The starting design is an antibody Fv modelled against a pyridoxamine 5'-phosphate oxidase family protein from Kitasatospora.

Target sequence: MRTEELDPAACWAKLNPGGVGRVLLTAPRGLVALPVNYRVLDASILCRTAEEGTLARSAGSEVAFEVDRLDEVFTTGWSVLVNGIVSAVPEQEAVRWFERHADPRPWAGGVRDTWMRIKPTGISGRIIRPEGPPVIGSEFEP

Starting design: VH: QVQLVQSGAELKKPGASVKLSCKASGYTFTDYWISWVKQATGQGLEWIGEILPSNGFAYYNEKFKGRATLTADKSTSTAYMELRSLRSEDSAVYFCAREGIGPDGRIWGTGTTVTVSS VL: DIQMTQSPSSLSASVGDRVTITCKASDHINDALAWYQQKPGQAPRLLISGASSLATGVPSRFSGSGTGKDYTLTISSLQPEDFATYYCQQYYQASWTFGGGTKVEIK

The two are predicted to dock like this:
Amino acid sequence: MRTEELDPAACWAKLNPGGVGRVLLTAPRGLVALPVNYRVLDASILCRTAEEGTLARSAGSEVAFEVDRLDEVFTTGWSVLVNGIVSAVPEQEAVRWFERHADPRPWAGGVRDTWMRIKPTGISGRIIRPEGPPVIGSEFEP
Amino acid sequence: QVQLVQSGAELKKPGASVKLSCKASGYTFTDYWISWVKQATGQGLEWIGEILPSNGFAYYNEKFKGRATLTADKSTSTAYMELRSLRSEDSAVYFCAREGIGPDGRIWGTGTTVTVSS
Amino acid sequence: DIQMTQSPSSLSASVGDRVTITCKASDHINDALAWYQQKPGQAPRLLISGASSLATGVPSRFSGSGTGKDYTLTISSLQPEDFATYYCQQYYQASWTFGGGTKVEIK
């Protein structure tokens, strides 16, 4: 198994479709990892989570955000890590953005869902390749 | 209507300090970062720093670190920028700006002219 | 810090002309690019963010394009009210940087 570094443009290309990622942040009981649905909006990560208290306490703090897609059958994949500063997003601002961009998958919202923006301070990523020839039809190839 | 109203013009001598204000209205003050930007006469725009009013976290352009201090008063919805040890090159118009998502989330203040002369 | 190189520094054009202003970032900014219009004595007015998203109330003759490091503001048919200085800005980093500006004057 070999890994190669992704440049920032390649990292953002991996993130741009959106999906599921993990926010890594400090809570009173130690470090926690929160799975979140996310989108890349306006050069930021926009997430939603039901854990209102944890997000509110993290506003202004440094966090990490990680996304990966691994294929264990073919031993291929990639991972991207974003370091950034988290802040809350008013629901009206987030909804307006989705409406403006005609996003077909608006998140179903409970009354207490929390929107979170991560402003990047750094991005890094790796691509994992098998030692043999590239996998034919791999989603990890451009 | 979202507005950022800044304090009036300041005339200062070299070595003095100035504290500029930026009063926010029409939105929840604590939800948004406020940036500060300098524009010297006939010159471009230069970022000074930003603050998150909810907790007072601030980040600075290295050029201004040690001389600029950003604060926010949640009870009055007012952001402040203090610049110490003023020099003639600090003569400029200073703007505050609210950050936000997308083109309609970003709002600029009215600007404050600071003149530093002996 | 990411440097923003804007060109030209000035241009003269007639009403009705197509005007193009370019901005190059020293590093990839993932479309975190804004365009501003500024008239003397006024605050900057945001025209476009996200490289191509028009602000509410901005005429459709303004458009933005580009990706990665290279970005363009286009005014498809210049109007008398468009004489101003235009700035690009990256906000990919928390530390904003601006282009040097382009002054647009009537011929």

Every structure and binding outcome here is computed, with no measured affinity behind it. Residues are numbered sequentially along each chain, not by an antibody scheme.

Heavy-chain CDR-H1 meets target I85, P90 and E93, while CDR-H2 lies along target A59 and G60. Heavy-chain E50 and E99 form salt bridges with target K119, and CDR-H3 also reaches target D42, V89, E93, W97 and R100. The light chain rests against target A9, W12 and D42. Each trial alters the best design so far, called the reference, and is compared with it.

Q: What does heavy-chain G105→D do in CDR-H3?

A: The modelled interface deteriorates sharply. Glycine only grazes target E93, and with aspartate the antibody cannot be placed reliably. Adding bulk and negative charge beside a glutamate is a plausible cause, as is losing glycine's backbone freedom.

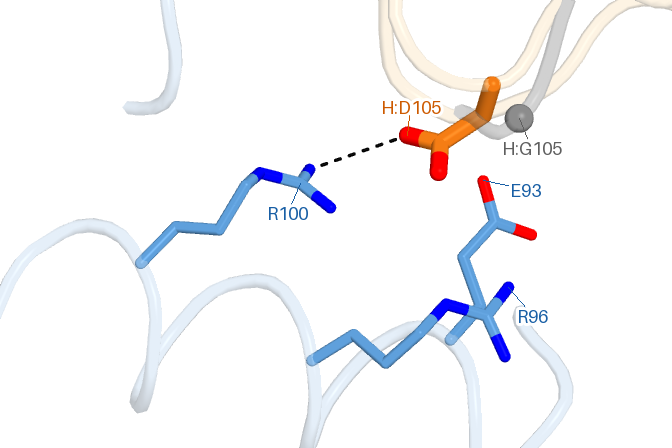
Heavy-chain G105→D, with the old residue in gray, the new in orange, and target E93, R96 and R100 in blue. In every panel, a dashed line is a polar contact in that particular model; the text counts only contacts that most of the models share.

Q: How does heavy-chain Y32→R fare in CDR-H1?

A: It is predicted to impair binding severely. Tyrosine lies against target P90 and E93 and hydrogen-bonds to the latter, whereas the arginine variant has no dependable binding geometry. Arginine could in principle pair with the glutamate, so the result suggests that the ring's fit matters more than opposite charge.

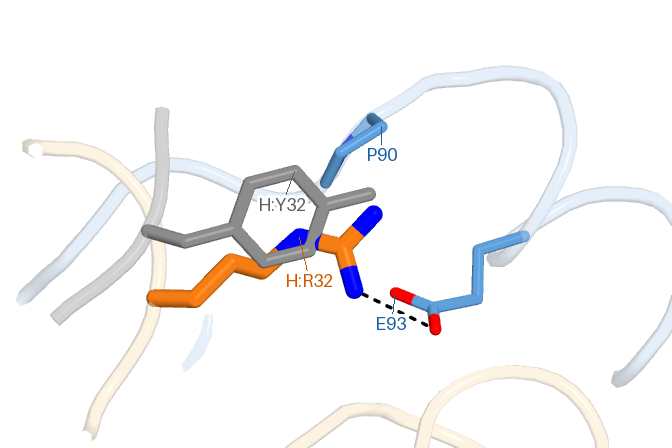
Heavy-chain Y32→R beside target P90 and E93.

Q: What follows from heavy-chain I101→V in CDR-H3?

A: The modelled interface deteriorates. Isoleucine nestles against target V89 and W97, and its backbone hydrogen-bonds to target E93. Valine is one carbon smaller and may fill this hydrophobic spot less well, though its placement is too uncertain to show that.

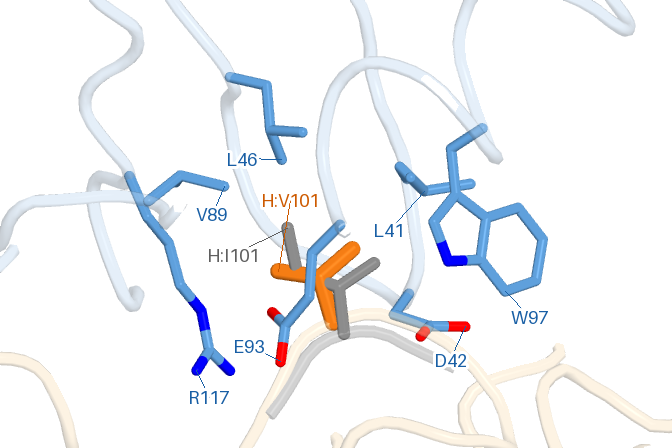
Heavy-chain I101→V with target V89, E93, W97 and R117.

Q: And heavy-chain L52→Q, in CDR-H2?

A: Predicted binding suffers greatly. Leucine rests on target A59, but with glutamine no convincing arrangement of the complex emerges. A polar amide is probably a poor substitute for hydrocarbon next to alanine.

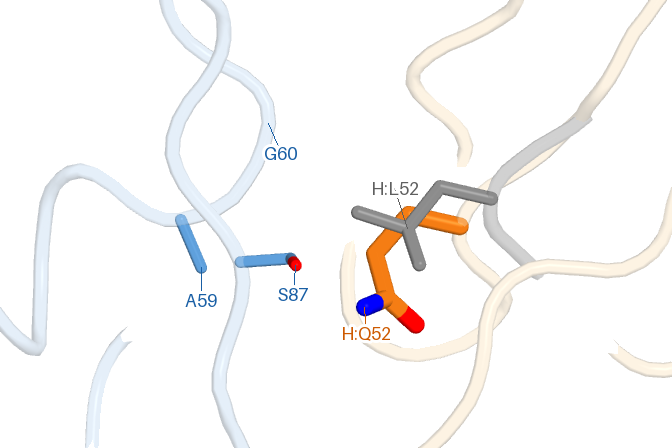
Heavy-chain L52→Q near target A59, G60 and S87.

Q: What happens with heavy-chain D104→G in CDR-H3?

A: This change is predicted to impair binding by a wide margin. Aspartate forms a salt bridge with target R100, which glycine cannot do, and the variant's position on the target is unresolved. Both the missing charge and a looser loop could contribute.

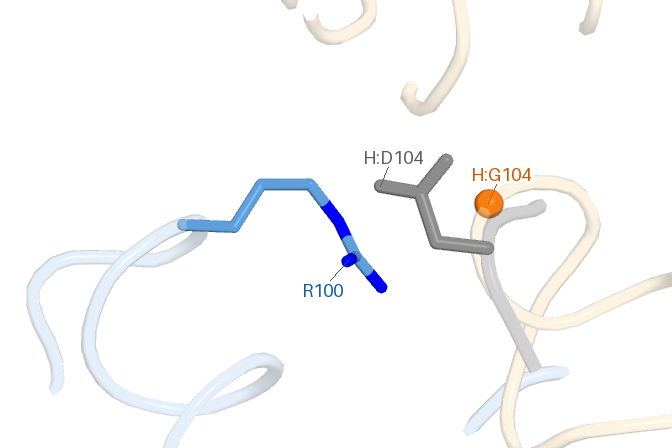
Heavy-chain D104→G opposite target R100.

Q: What does light-chain Q93→F do in CDR-L3?

A: The modelled interface improves. Glutamine has no consistent partner, while phenylalanine lies along target P120, T121 and G122. Neighbouring light-chain A94 also gains contact with target K119 and a backbone-to-backbone hydrogen bond with target P120. The flat ring appears to suit this strand, where glycine leaves room for a close approach. The change is carried into the reference.

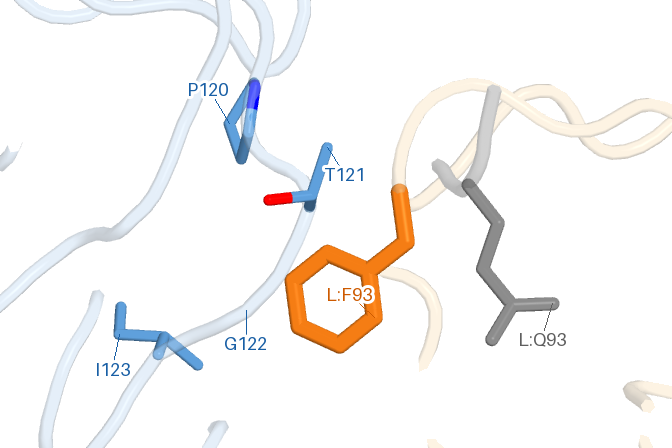
Light-chain Q93→F alongside target P120, T121, G122 and I123.

Q: How does the design respond to heavy-chain G100→P in CDR-H3?

A: Predicted binding falls steeply. Glycine sits at the edge of contact with target D42, E93 and R117. With proline the antibody docks differently, and the residue merely brushes target I85. Proline's constrained backbone may be incompatible with the original loop shape.

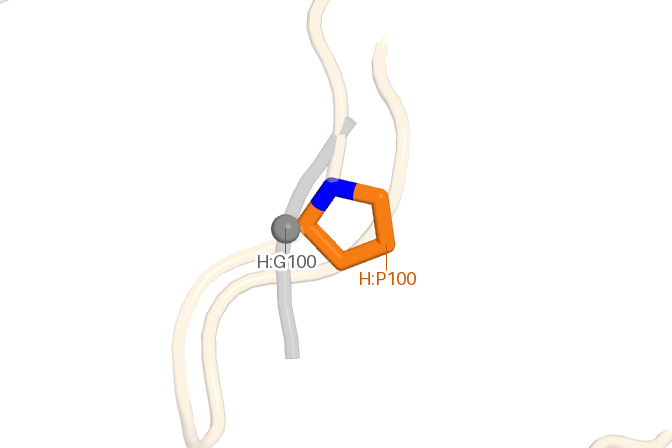
Heavy-chain G100→P, with the old binder superimposed on the new pose and no target residue near enough to draw.

Q: What about heavy-chain F57→Y in CDR-H2?

A: Predicted binding is about the same. Phenylalanine skims target G60 and I85, and tyrosine settles more fully on target G60 and S61. Meanwhile light-chain A94 loses contact with target K119, which may offset the local gain. The reference keeps phenylalanine.

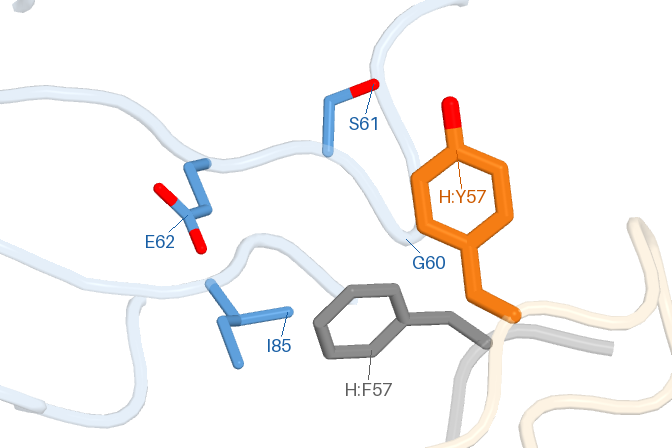
Heavy-chain F57→Y near target G60, S61, E62 and I85.

Q: What comes of light-chain F93→R in CDR-L3?

A: The modelled interface deteriorates badly. The ring's packing along target P120, T121 and G122 disappears, arginine finds no lasting contact, and light-chain A94 parts from target K119. As with glutamine earlier, a flexible polar side chain seems unable to use this surface.

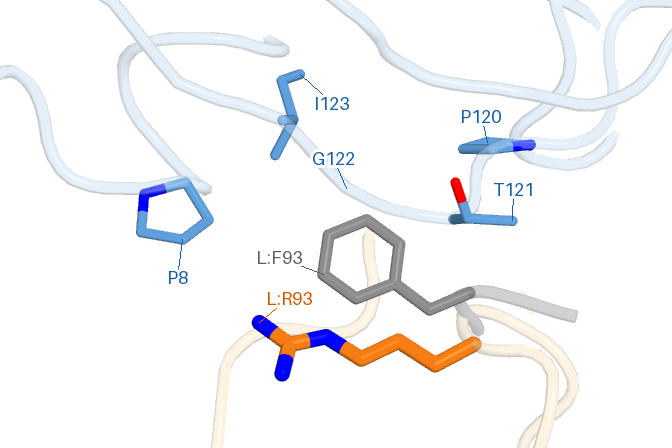
Light-chain F93→R with target P8, P120, T121 and G122.

Q: How does light-chain G50→H fare in CDR-L2?

A: The modelled interface holds roughly level. Glycine scarcely reaches target D42, whereas histidine hydrogen-bonds to it and presses against both it and target W97. The added contacts bring no clear benefit, perhaps because burying polar groups has its own cost. Glycine stays.

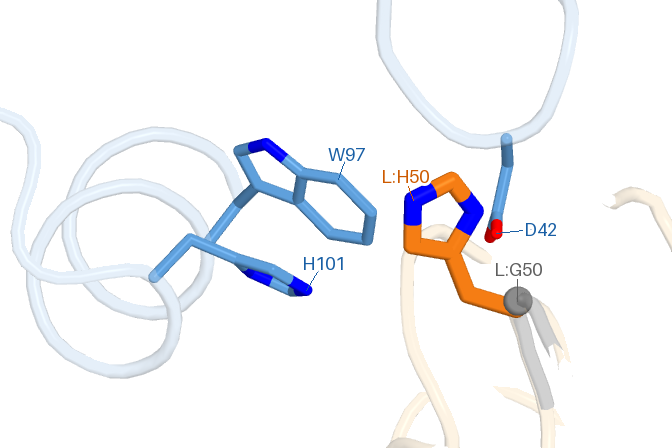
Light-chain G50→H beside target D42, W97 and H101.

Q: What does heavy-chain I101→L do in CDR-H3?

A: It is predicted to improve binding. In the reference, isoleucine touches target V89, E93, W97 and R117, yet leucine retains only the backbone hydrogen bond to target E93. The contacts do not explain the gain. Leucine branches farther from the backbone than isoleucine or valine, which might ease the loop's conformation. This variant becomes the reference.

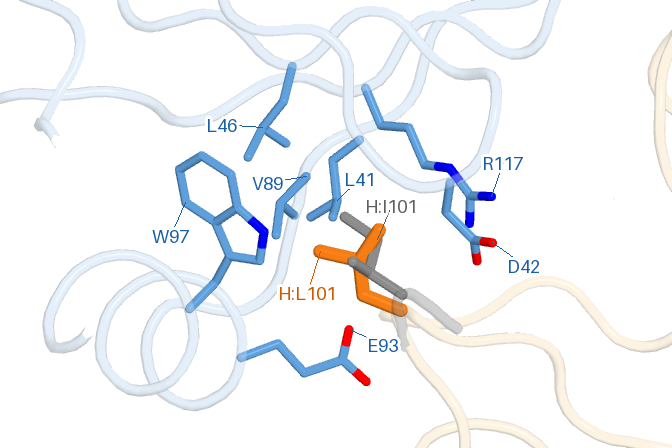
Heavy-chain I101→L with target V89, E93, W97 and R117.

Q: What is the effect of heavy-chain Y59→W in CDR-H2?

A: The change is predicted to impair binding. Tyrosine hydrogen-bonds to the backbone of target G60 and leans on target I85, while tryptophan meets target T121 instead. Heavy-chain F57 trades target S61 for I85, and heavy-chain W33 loses target G60. The larger ring seems to disturb the fit of its neighbours.

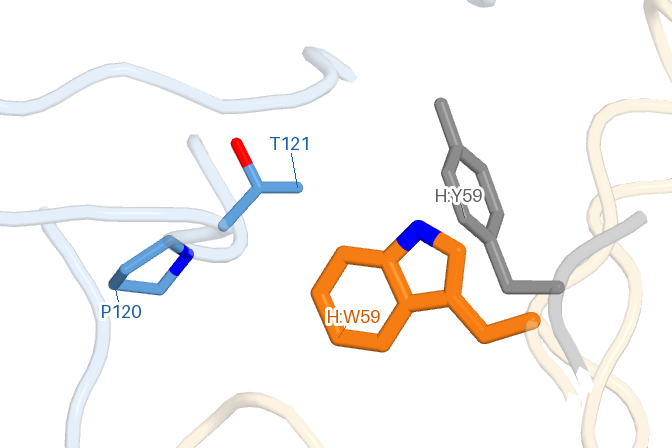
Heavy-chain Y59→W near target P120 and T121, with the old binder superimposed on the new pose.

Q: And heavy-chain Y59→L, at the same position?

A: Predicted binding hardly moves. Leucine gives up tyrosine's contacts and makes no stable ones of its own. Heavy-chain W33 loses packing with target G60 and S87, and heavy-chain L52 shifts from target A59 to S87. In possible compensation, heavy-chain F57 gains target I85 and heavy-chain E99 forms a salt bridge with target R117. Tyrosine remains in the reference, although its hydrogen bond looks dispensable.

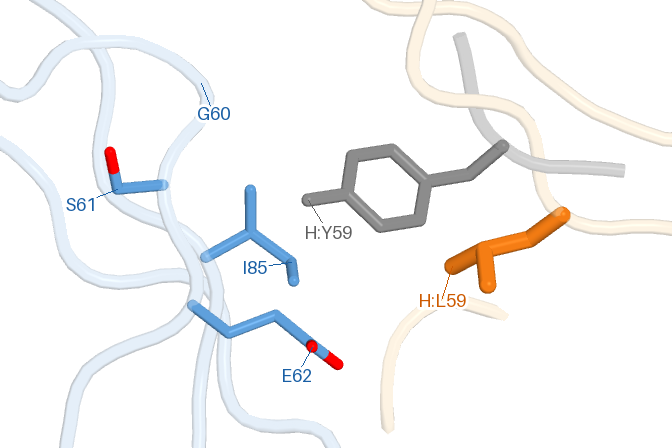
Heavy-chain Y59→L with target G60, S61, E62 and I85.

Q: What happens with heavy-chain W33→H in CDR-H1?

A: The modelled interface deteriorates. Tryptophan spans target G60, I85, S87 and K119 and hydrogen-bonds to the serine, while histidine keeps only the packing against that serine. Heavy-chain Y59 loses its bond to target G60, and light-chain A94 its contact with target K119. Light-chain S53 and T56 gain hydrogen bonds to target H101 and R100 respectively, but these apparently cannot replace the broad indole ring.

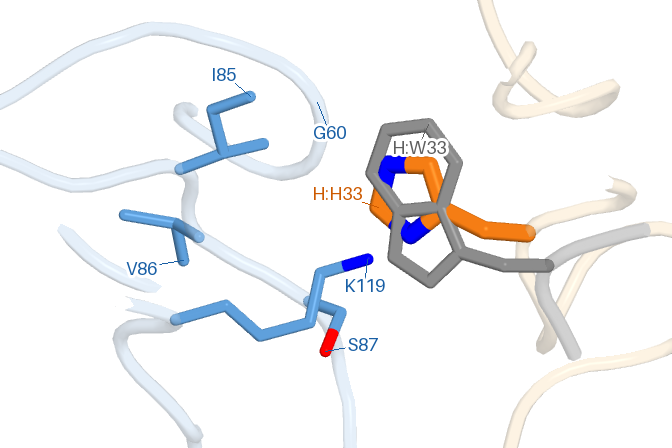
Heavy-chain W33→H among target G60, I85, S87 and K119.

Q: How does light-chain A94→L play out in CDR-L3?

A: It leaves predicted binding essentially unchanged. Leucine keeps alanine's contact with target K119 and adds target T121, but the backbone hydrogen bond to target P120 goes. Heavy-chain W33 loses packing with target G60 and S87, which heavy-chain N55 and L52 respectively pick up, the latter leaving target A59. This looks like an even exchange, and alanine is retained.

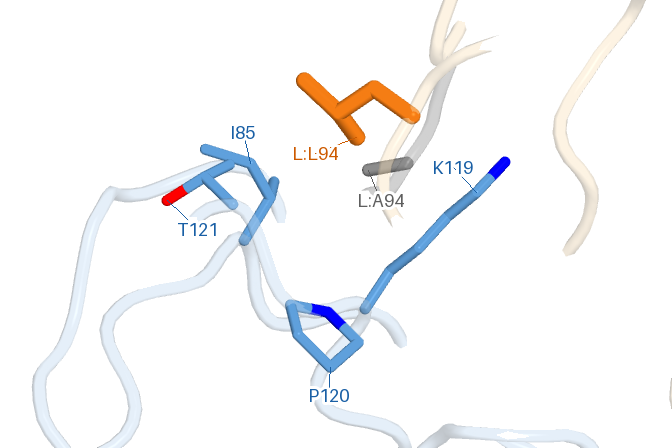
Light-chain A94→L beside target I85, K119, P120 and T121.

Q: What follows from light-chain Y92→R in CDR-L3?

A: The modelled interface deteriorates greatly. Tyrosine both rests against target W12 and hydrogen-bonds to it, while arginine makes only glancing contact with target P8, W12, A43 and P120. Heavy-chain L52 loses target A59 and light-chain A94 loses target K119, although light-chain S53 gains a hydrogen bond to target H101. The tyrosine probably anchors this side of the interface on the target helix.

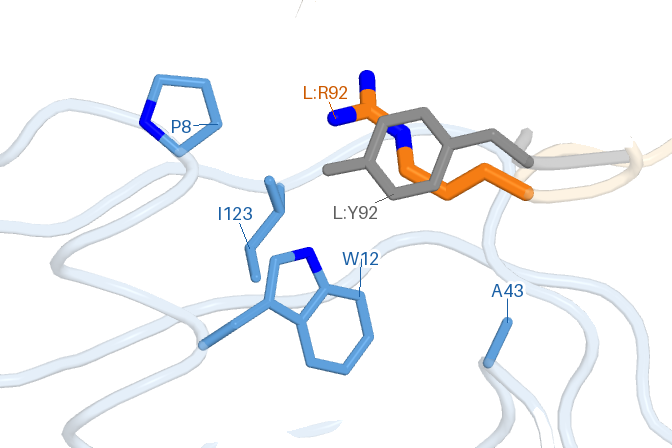
Light-chain Y92→R with target P8, W12, A43 and I123.

The best design overall carries light-chain Q93→F / heavy-chain I101→L. It is predicted to bind far better than the starting design, with moderate confidence in the modelled interface.

Final design: VH: QVQLVQSGAELKKPGASVKLSCKASGYTFTDYWISWVKQATGQGLEWIGEILPSNGFAYYNEKFKGRATLTADKSTSTAYMELRSLRSEDSAVYFCAREGLGPDGRIWGTGTTVTVSS VL: DIQMTQSPSSLSASVGDRVTITCKASDHINDALAWYQQKPGQAPRLLISGASSLATGVPSRFSGSGTGKDYTLTISSLQPEDFATYYCQQYYFASWTFGGGTKVEIK

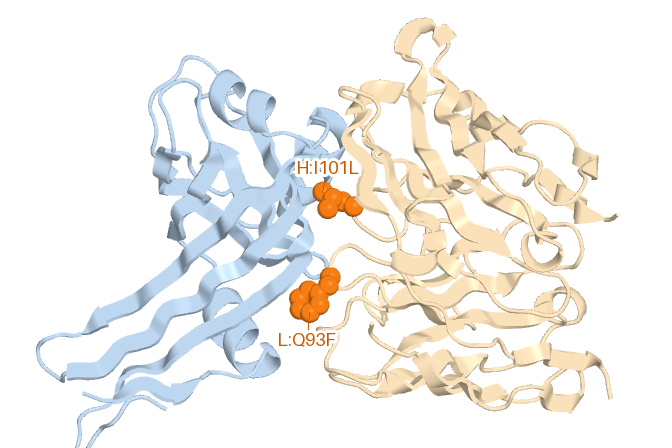
The whole final complex, with the target in pale blue, the binder in pale orange, and the side chains changed from the start as orange spheres.

Against this target, the predictions favor well-placed aromatic side chains: heavy-chain Y32 at target P90 and E93, heavy-chain W33 across target I85 and S87, light-chain Y92 at target W12, and light-chain F93 on target T121 and G122. They prefer leucine at heavy-chain positions 52 and 101. Heavy-chain E50 and E99 still pair with target K119 in the final model, though neither is tested. Aspartate is favored over glycine at heavy-chain 104 in the starting design, even though its salt bridge is absent from the final model.

The predictions argue against arginine at heavy-chain 32 or light-chain 92 and 93, and against glutamine at heavy-chain 52. They also disfavor shrinking heavy-chain 33 to histidine or 101 to valine, enlarging heavy-chain 59 to tryptophan, and replacing heavy-chain G100 with proline or G105 with aspartate. Heavy-chain 57 and light-chain 50 and 94 tolerate the larger residues tried, but extra contact there brings no clear predicted gain.